# A minibinder for alpha-soluble NSF attachment protein

The target is alpha-soluble NSF attachment protein from Rhabditida, possibly a single domain of it: MKTAEIYTDMGRFNMAAKNHCTIAELYENECPDMAQCIAHYQKAADYYKGEESKSSATKCLIKVAQYAAQLEQYRKAIQVFEEIATWEADHPTLKYAAKNHFFQALLCHLCIDVLDTQHALKRYEEISPSFVDTREYKLICDLIACIEEHNQDHFTDTVKAYDKISRLDSWHTALLVKIKRSCGEEEDDLK

We start from this 63-residue minibinder: PTYEDYLRALFAAHNAGSARAFLRVARQFIRDARDGGRVPVSREEYDDFLFLIEVLYDPDANN

Modelled complex:
């Protein structure tokens, strides 16, 4: 009977967070609307932070970042992914999760600008030196080189080699096809 | 079927490790997107799908 707005007025943070997650899942599964998913997952995360439930807040924020990237809100996605990954990198048992969220942030950076991506790689190396030894770090470096050389065939071969060992899902490939277009862009003297 | 439906089918075949199913989805997309308007696909979407075929196809995955 009570709506999420009524619970917010009553100041019950935990119940409000759970109700916002339920509404977000409804928009995710039955009435698809990515903007509503973002709005409700963000509200849930805010209430979970107020209850000091870091794990639940983080799960909601991962959803926010992933949907933001699909809506081409890359700077929002980057901000959220970097916040999560930086926190995870400071915790020894979460280093492998940190790697995956740094990788997602870097794919978003590549959708915007190669120079921003190069700066991000330096910052991530300082935050988590072991990231340099990952296949994800090497992939990003190789893709930058392909983009600078305008070599789409090498771009394709590089992604194929990565997928052979670490299977790519639809979220990652959606960003990679957009990045590939930068590799085939016209020469700079025309723009 | 929409462009998104073809993407889901392609990834399902890839995850199943079936080169035969993968090629069947790829060929069906090419036929349905060609000249047709049966599947409303931009030139960019068509080129993106061909990129995915090349990246994800493993002819040795029959085993």
């Amino acid at each position: 009977m009570k709506t999420a707005e009524i619970y917010t007025d009553m100041g019950r943070f935990n119940m409000a967070a759970k109700n916002h997650c339920t509404i977000a899942e409804l928009y995710e599964n039955e009435c698809p609307d990515m903007a509503q998913c973002i709005a409700h997952y963000q509200k849930a995360a805010d209430y979970y932070k107020g209850e000091e439930s870091k794990s639940s807040a983080t799960k909601c924020l991962i959803k926010v970042a992933q949907y933001a990237a699909q809506l081409e809100q890359y700077r929002k996605a980057i901000q959220v992914f970097e916040e999560i990954a930086t926190w995870e990198a400071d915790h020894p048992t979460l280093k492998y999760a940190a790697k995956n969220h740094f990788f997602q942030a870097l794919l978003c950076h590549l959708c915007i600008d190669v120079l921003d991506t190069q700066h991000a790689l330096k910052r991530y190396e300082e935050i988590s030196p072991s990231f340099v030894d990952t296949r994800e770090y090497k992939l990003i470096c190789d893709l930058i080189a392909c983009i600078e050389e305008h070599n789409q065939d090498h771009f394709t071969d590089t992604v194929k080699a990565y997928d052979k060992i670490s299977r790519l899902d639809s979220w990652h490939t959606a960003l990679l096809v957009k990045i590939k277009r930068s590799c085939g862009e016209e020469e700079d003297d025309l723009k | 079927p929409t462009y998104e439906d073809y993407l889901r089918a392609l990834f399902a075949a890839h995850n199943a490790g079936s080169a035969r199913a993968f090629l069947r989805v790829a060929r069906q997309f090419i036929r349905d997107a060609r000249d047709g308007g049966r599947v409303p696909v931009s030139r960019e979407e068509y080129d993106d799908f061909l990129f995915l075929i090349e990246v994800l196809y493993d002819p040795d995955a029959n085993n």

The site is mostly helical. The target's Phe155, Thr156, Val159, Thr173 and Val177 offer an uncharged packing surface, bordered by Ser170 and the basic Arg167, Lys180 and Arg181. The binder's third helix lays Phe51, Leu52 and Val55 on that surface, while Glu44 and Asp48 form salt bridges beside it. Its first helix adds Phe11 and His14. Throughout, residues numbered above 63 are the target's, and the others named are the binder's.

All structures and binding changes here are computed predictions, with no measurement to confirm them. Each step is compared with the reference, the best design up to that point.

1. With V55M, computed binding goes down. The binder's Val55 rests against the target's Val159, whereas the methionine variant cannot be placed reliably on the target. Both side chains are hydrophobic, so the longer one may simply be a poor fit. We keep valine.

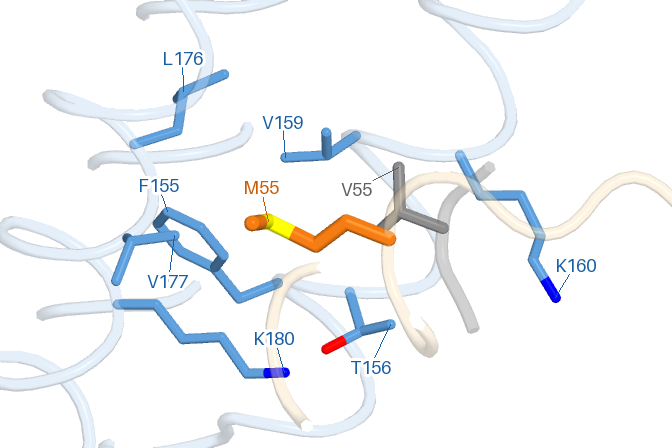
V55M, with the old side chain gray, the new one orange, and target residues including Phe155, Val159 and Lys160 blue. These views use one predicted model apiece and draw its polar contacts as dashes; only those that persist from model to model count as bonds in the text.

2. The pair N15E/Q28R is predicted to be neutral. Asn15, on the first helix, only grazes the target's Arg167, and glutamate finds no lasting partner despite that nearby positive charge. Position 28, on the second helix, has no stable contact before or after. Neither substitution is kept.

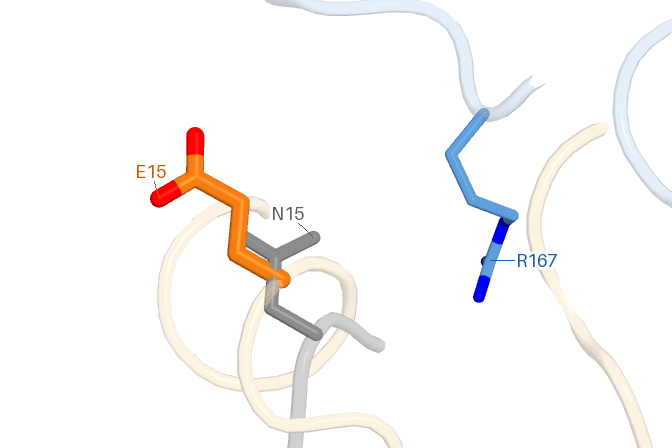
N15E beside the target's Arg167.

3. R34E is expected to help, and it enters the reference. Neither arginine nor glutamate at this second-helix position holds a contact with the target, so contacts do not explain the gain. A more negative binder might suit the site's basic residues at a distance, but that is conjecture.

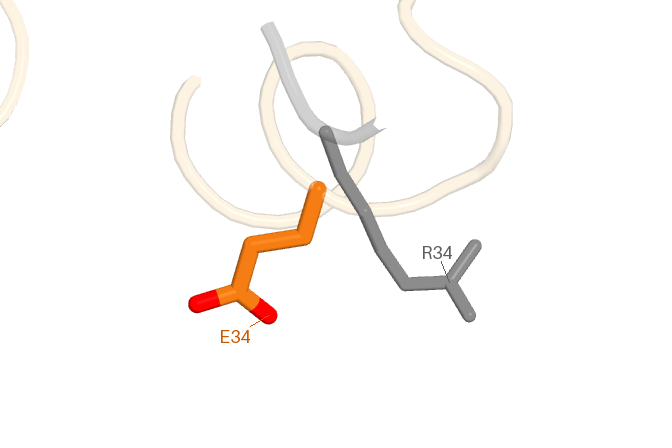
R34E, with no target residue near enough to draw.

4. D47N leaves computed binding about where it was. This third-helix residue just brushes the target's Lys180, whether as an acid or as an amide, which suggests that its charge matters little. Asp47 stays.

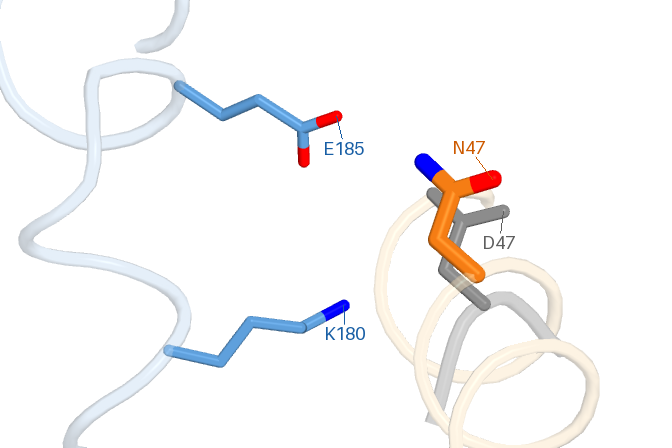
D47N with the target's Lys180 and Glu185.

5. E4R/D47N is predicted to be tolerated, without a gain. Position 4, on the first helix, stays out of the interface, and position 47 loses its faint touch on Lys180. Elsewhere, the binder's Asp58 and Asp60 gain salt bridges to the target's Lys164, while His14 loses a hydrogen bond to Arg167. These changes may offset one another, and the reference stands.

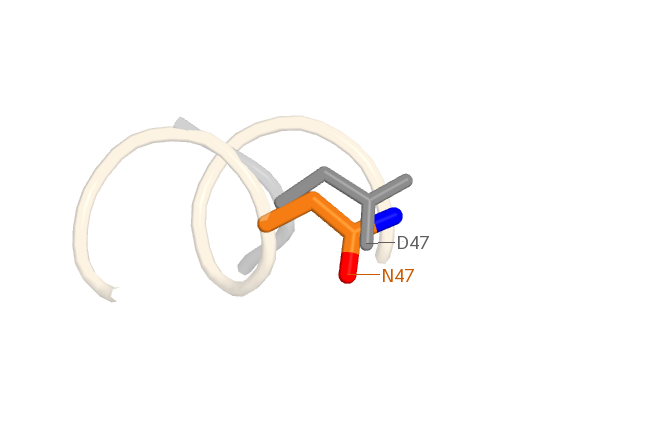
D47N, with no target residue within drawing range.

6. For N62P, the prediction is again neutral. Proline restricts the backbone, but this loop position near the binder's C-terminus engages the target in neither form. We retain asparagine.

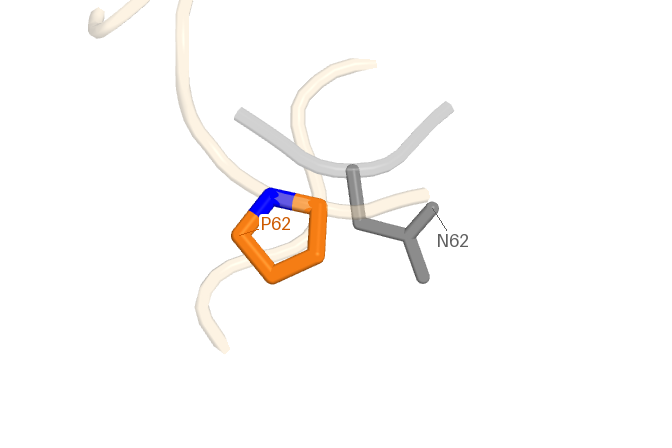
N62P, with no target residue close enough to appear.

7. Computed binding goes up with H14K/E44D. His14 lies against the target's Arg167 and hydrogen-bonds to it; lysine instead brings a positive charge to Asp163 and forms a salt bridge. On the third helix, the shorter Asp44 still touches Arg181 but gives up the salt bridge that Glu44 makes. Phe51 also recovers a contact with Val159 seen in the starting model. The substitutions arrive together, so neither can take sole credit, and both are carried forward.

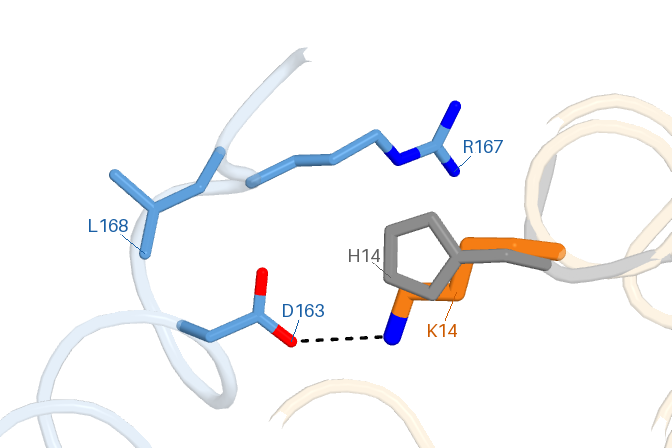
H14K among the target's Asp163, Arg167 and Leu168.

8. F11L is predicted to be deleterious. The ring of the binder's Phe11 spans the target's Asp169, Ser170 and Thr173, where a loop runs into a helix. Leucine reaches only Ser170. It may lose coverage of this polar patch while offering no polar group in return. Asp48 regains its salt bridge to Lys180, but the substitution is dropped.

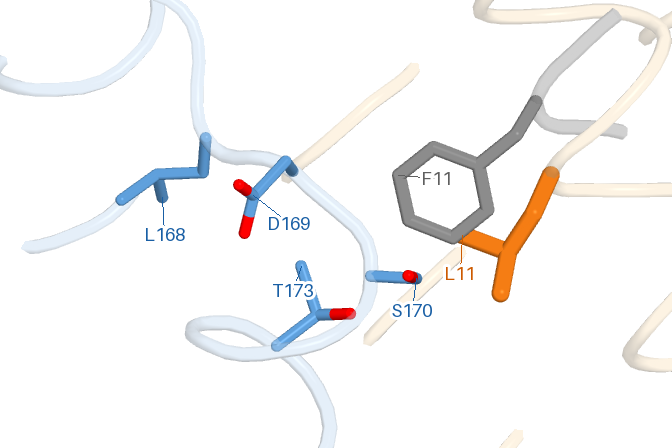
F11L facing the target's Leu168, Asp169, Ser170 and Thr173.

9. V55K is expected to hurt badly. Valine's contact with the target's Val159 gives way to a model with no dependable binding arrangement. We cannot read new contacts from it, but a long, charged side chain is plausibly costly where a compact hydrophobic one sits. Val55 remains.

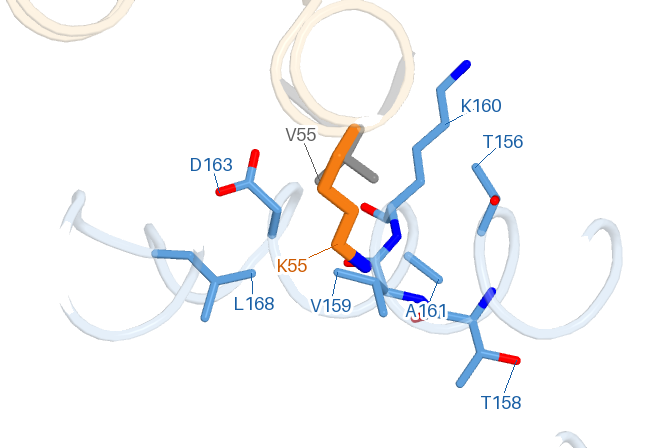
V55K laid onto the earlier design's pose, near the target's Val159, Lys160 and Asp163.

10. With L52F, computed binding goes down sharply. Leucine and phenylalanine both lie against the target's Thr173 and Val177, yet farther along the third helix Glu54 loses its salt bridge to Lys160. One reading is that the bulky ring shifts how the helix sits, even though its own partners are unchanged. We keep leucine.

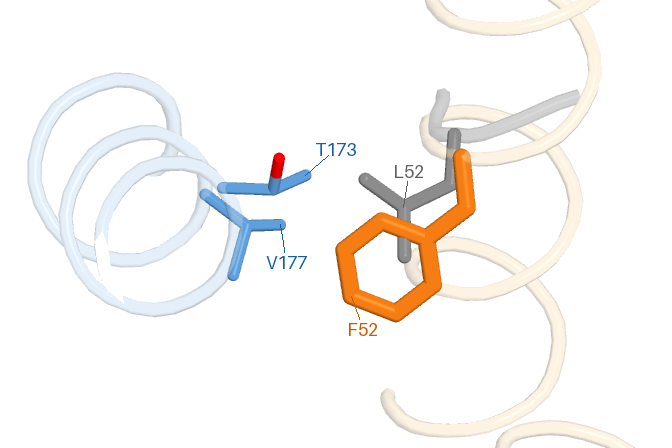
L52F against the target's Thr173 and Val177.

11. F11N is predicted to be neutral. Asparagine gives up the ring's packing on Asp169 and Thr173 and only skims Ser170, while the Asp48 bridge to Lys180 returns. Since it touches less than leucine yet fares better, packing alone cannot explain position 11; polarity may suit this patch of the target. The reference is unchanged.

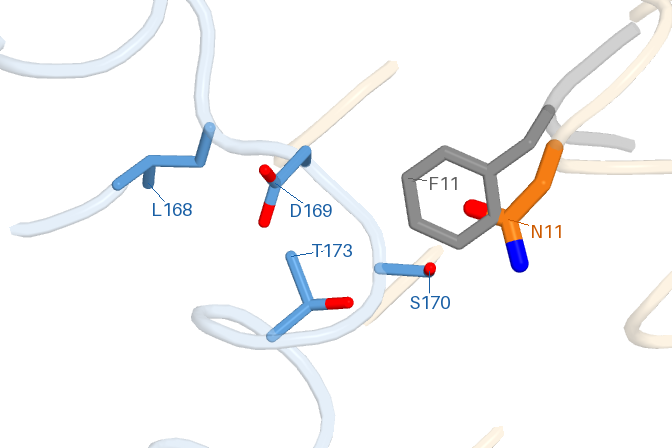
F11N near the target's Asp169, Ser170 and Thr173.

12. F11H is predicted to be beneficial and joins the reference. Histidine lets go of the target's Asp169, stays against Ser170, and replaces packing on Thr173 with a hydrogen bond. It seems to combine a flat ring with useful polarity. The binder's Glu54 also no longer sits close to the like-charged Asp157. Asp48 bridges to Lys180 again, but it does so with leucine and asparagine too, so that alone cannot explain the gain.

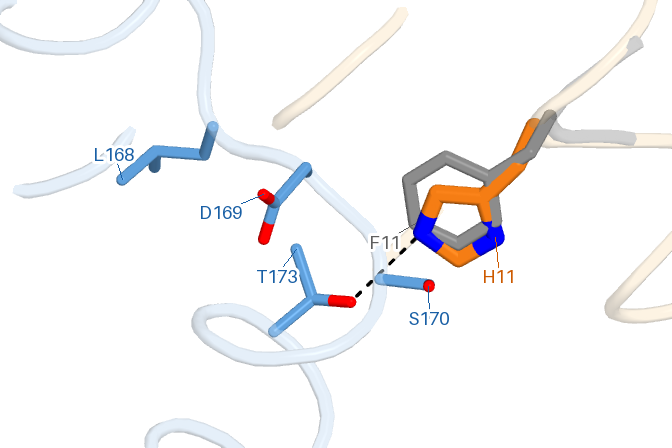
F11H alongside the target's Asp169, Ser170 and Thr173.

13. V55K, now in the His11 background, is predicted to be severely damaging. The reference still sets Val55 against the target's Val159, and the lysine variant again finds no convincing placement. The change on the first helix apparently cannot compensate, and lysine is rejected.

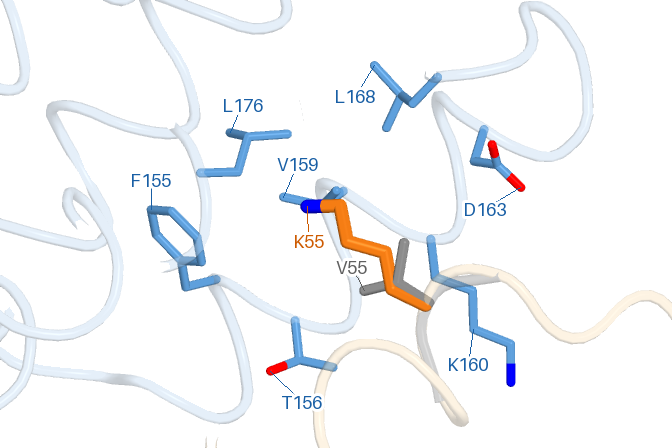
V55K superimposed on the earlier design's pose, with the target's Phe155, Val159 and Leu176.

14. The reversion K14H leaves computed binding essentially level. Lys14 now touches the target's Arg167 as well as bridging to Asp163; histidine keeps both partners, with a hydrogen bond replacing the salt bridge. Backbone hydrogen bonds appear between Asn15 and Arg167 and between Glu54 and Lys160, though Glu54 again approaches Asp157. Lysine stays, but it looks dispensable in this background, which cautions against crediting it for step 7.

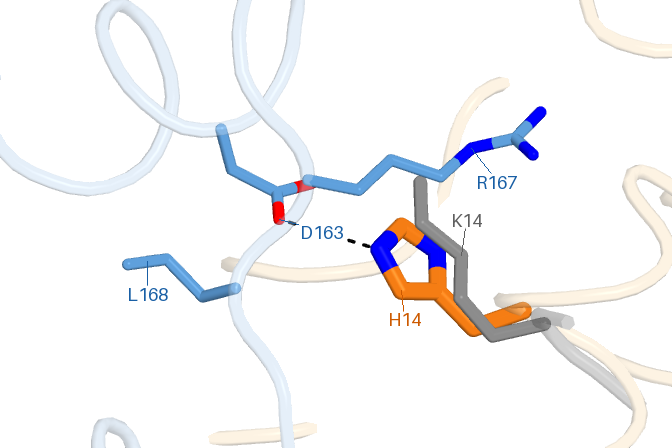
K14H with the target's Asp163, Arg167 and Leu168.

15. D48Q/F51I is expected to hurt greatly. In the reference, Asp48 touches the target's Val177 and pairs with Lys180 and Arg181, while Phe51 nestles among Phe155, Thr156, Val159, Leu176, Val177 and Lys180. With the charge and the ring both gone, no trustworthy complex emerges. Either loss could be responsible, and neither substitution is kept.

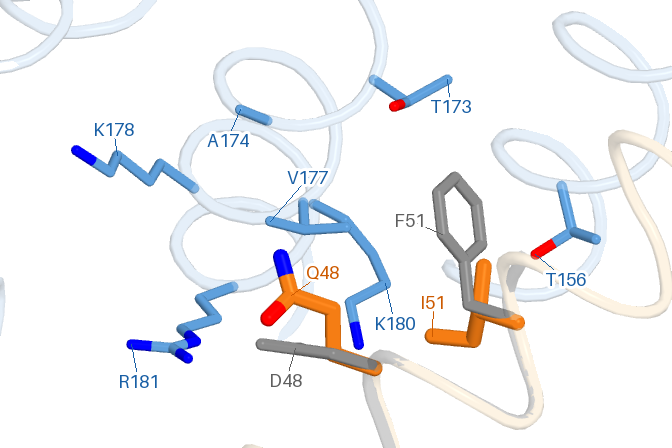
D48Q/F51I laid onto the earlier design's pose, near the target's Thr156, Val177, Lys180 and Arg181.

16. L56F sends computed binding down. Leu56, on the third helix, lightly touches the target's Asp163, Leu168 and Thr173. Phenylalanine presses more fully on Asp163 and Thr173, and His11 gains packing on Thr173. However, the salt bridges from Asp48 to Lys180 and from Glu54 to Lys160 disappear; Glu54 takes a backbone hydrogen bond with Lys160 instead and nears Asp157. The extra packing seems to come at the expense of charge pairing, so leucine stays.

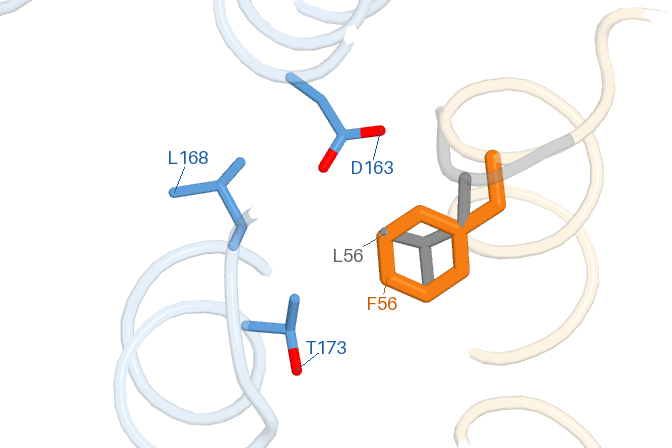
L56F beside the target's Asp163, Leu168 and Thr173.

The best design overall comes from step 12 and carries F11H/H14K/R34E/E44D. Its interface is modelled with confidence, and its predicted binding is far better than that of the starting design.

Its sequence is: PTYEDYLRALHAAKNAGSARAFLRVARQFIRDAEDGGRVPVSRDEYDDFLFLIEVLYDPDANN

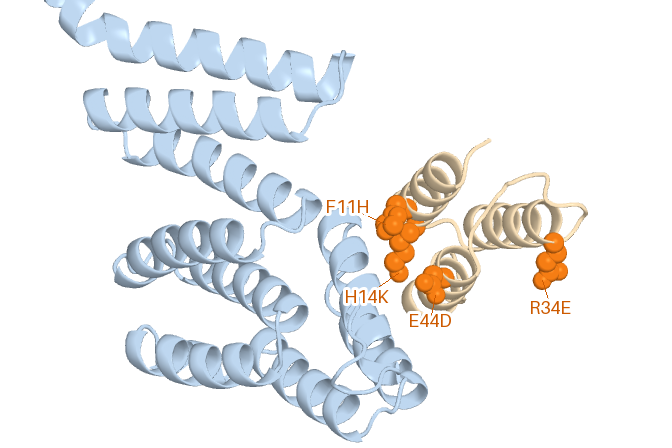
The final complex, with the target pale blue, the binder pale orange, and side chains that differ from the start as orange spheres.

So what does this target want? The predictions favor a hydrophobic core on the binder's third helix: an aromatic Phe51, an aliphatic Leu52 against the target's Thr173 and Val177, and a compact Val55 against Val159. Around it they favor acids facing bases, with Asp48 meeting Lys180 and Arg181, and Glu54 meeting Lys160. On the first helix, they favor a polar ring at position 11 that can hydrogen-bond to Thr173, and either lysine or histidine at 14 to reach Asp163. Glu34 is favored for reasons the contacts leave open, while Asp44 is supported only as part of a pair.

The predictions argue against methionine or lysine at 55, phenylalanine at 52 or 56, leucine at 11, and removing the Asp48 charge together with the Phe51 ring. They favor preserving the fit of the third helix and refining the polar contacts around it.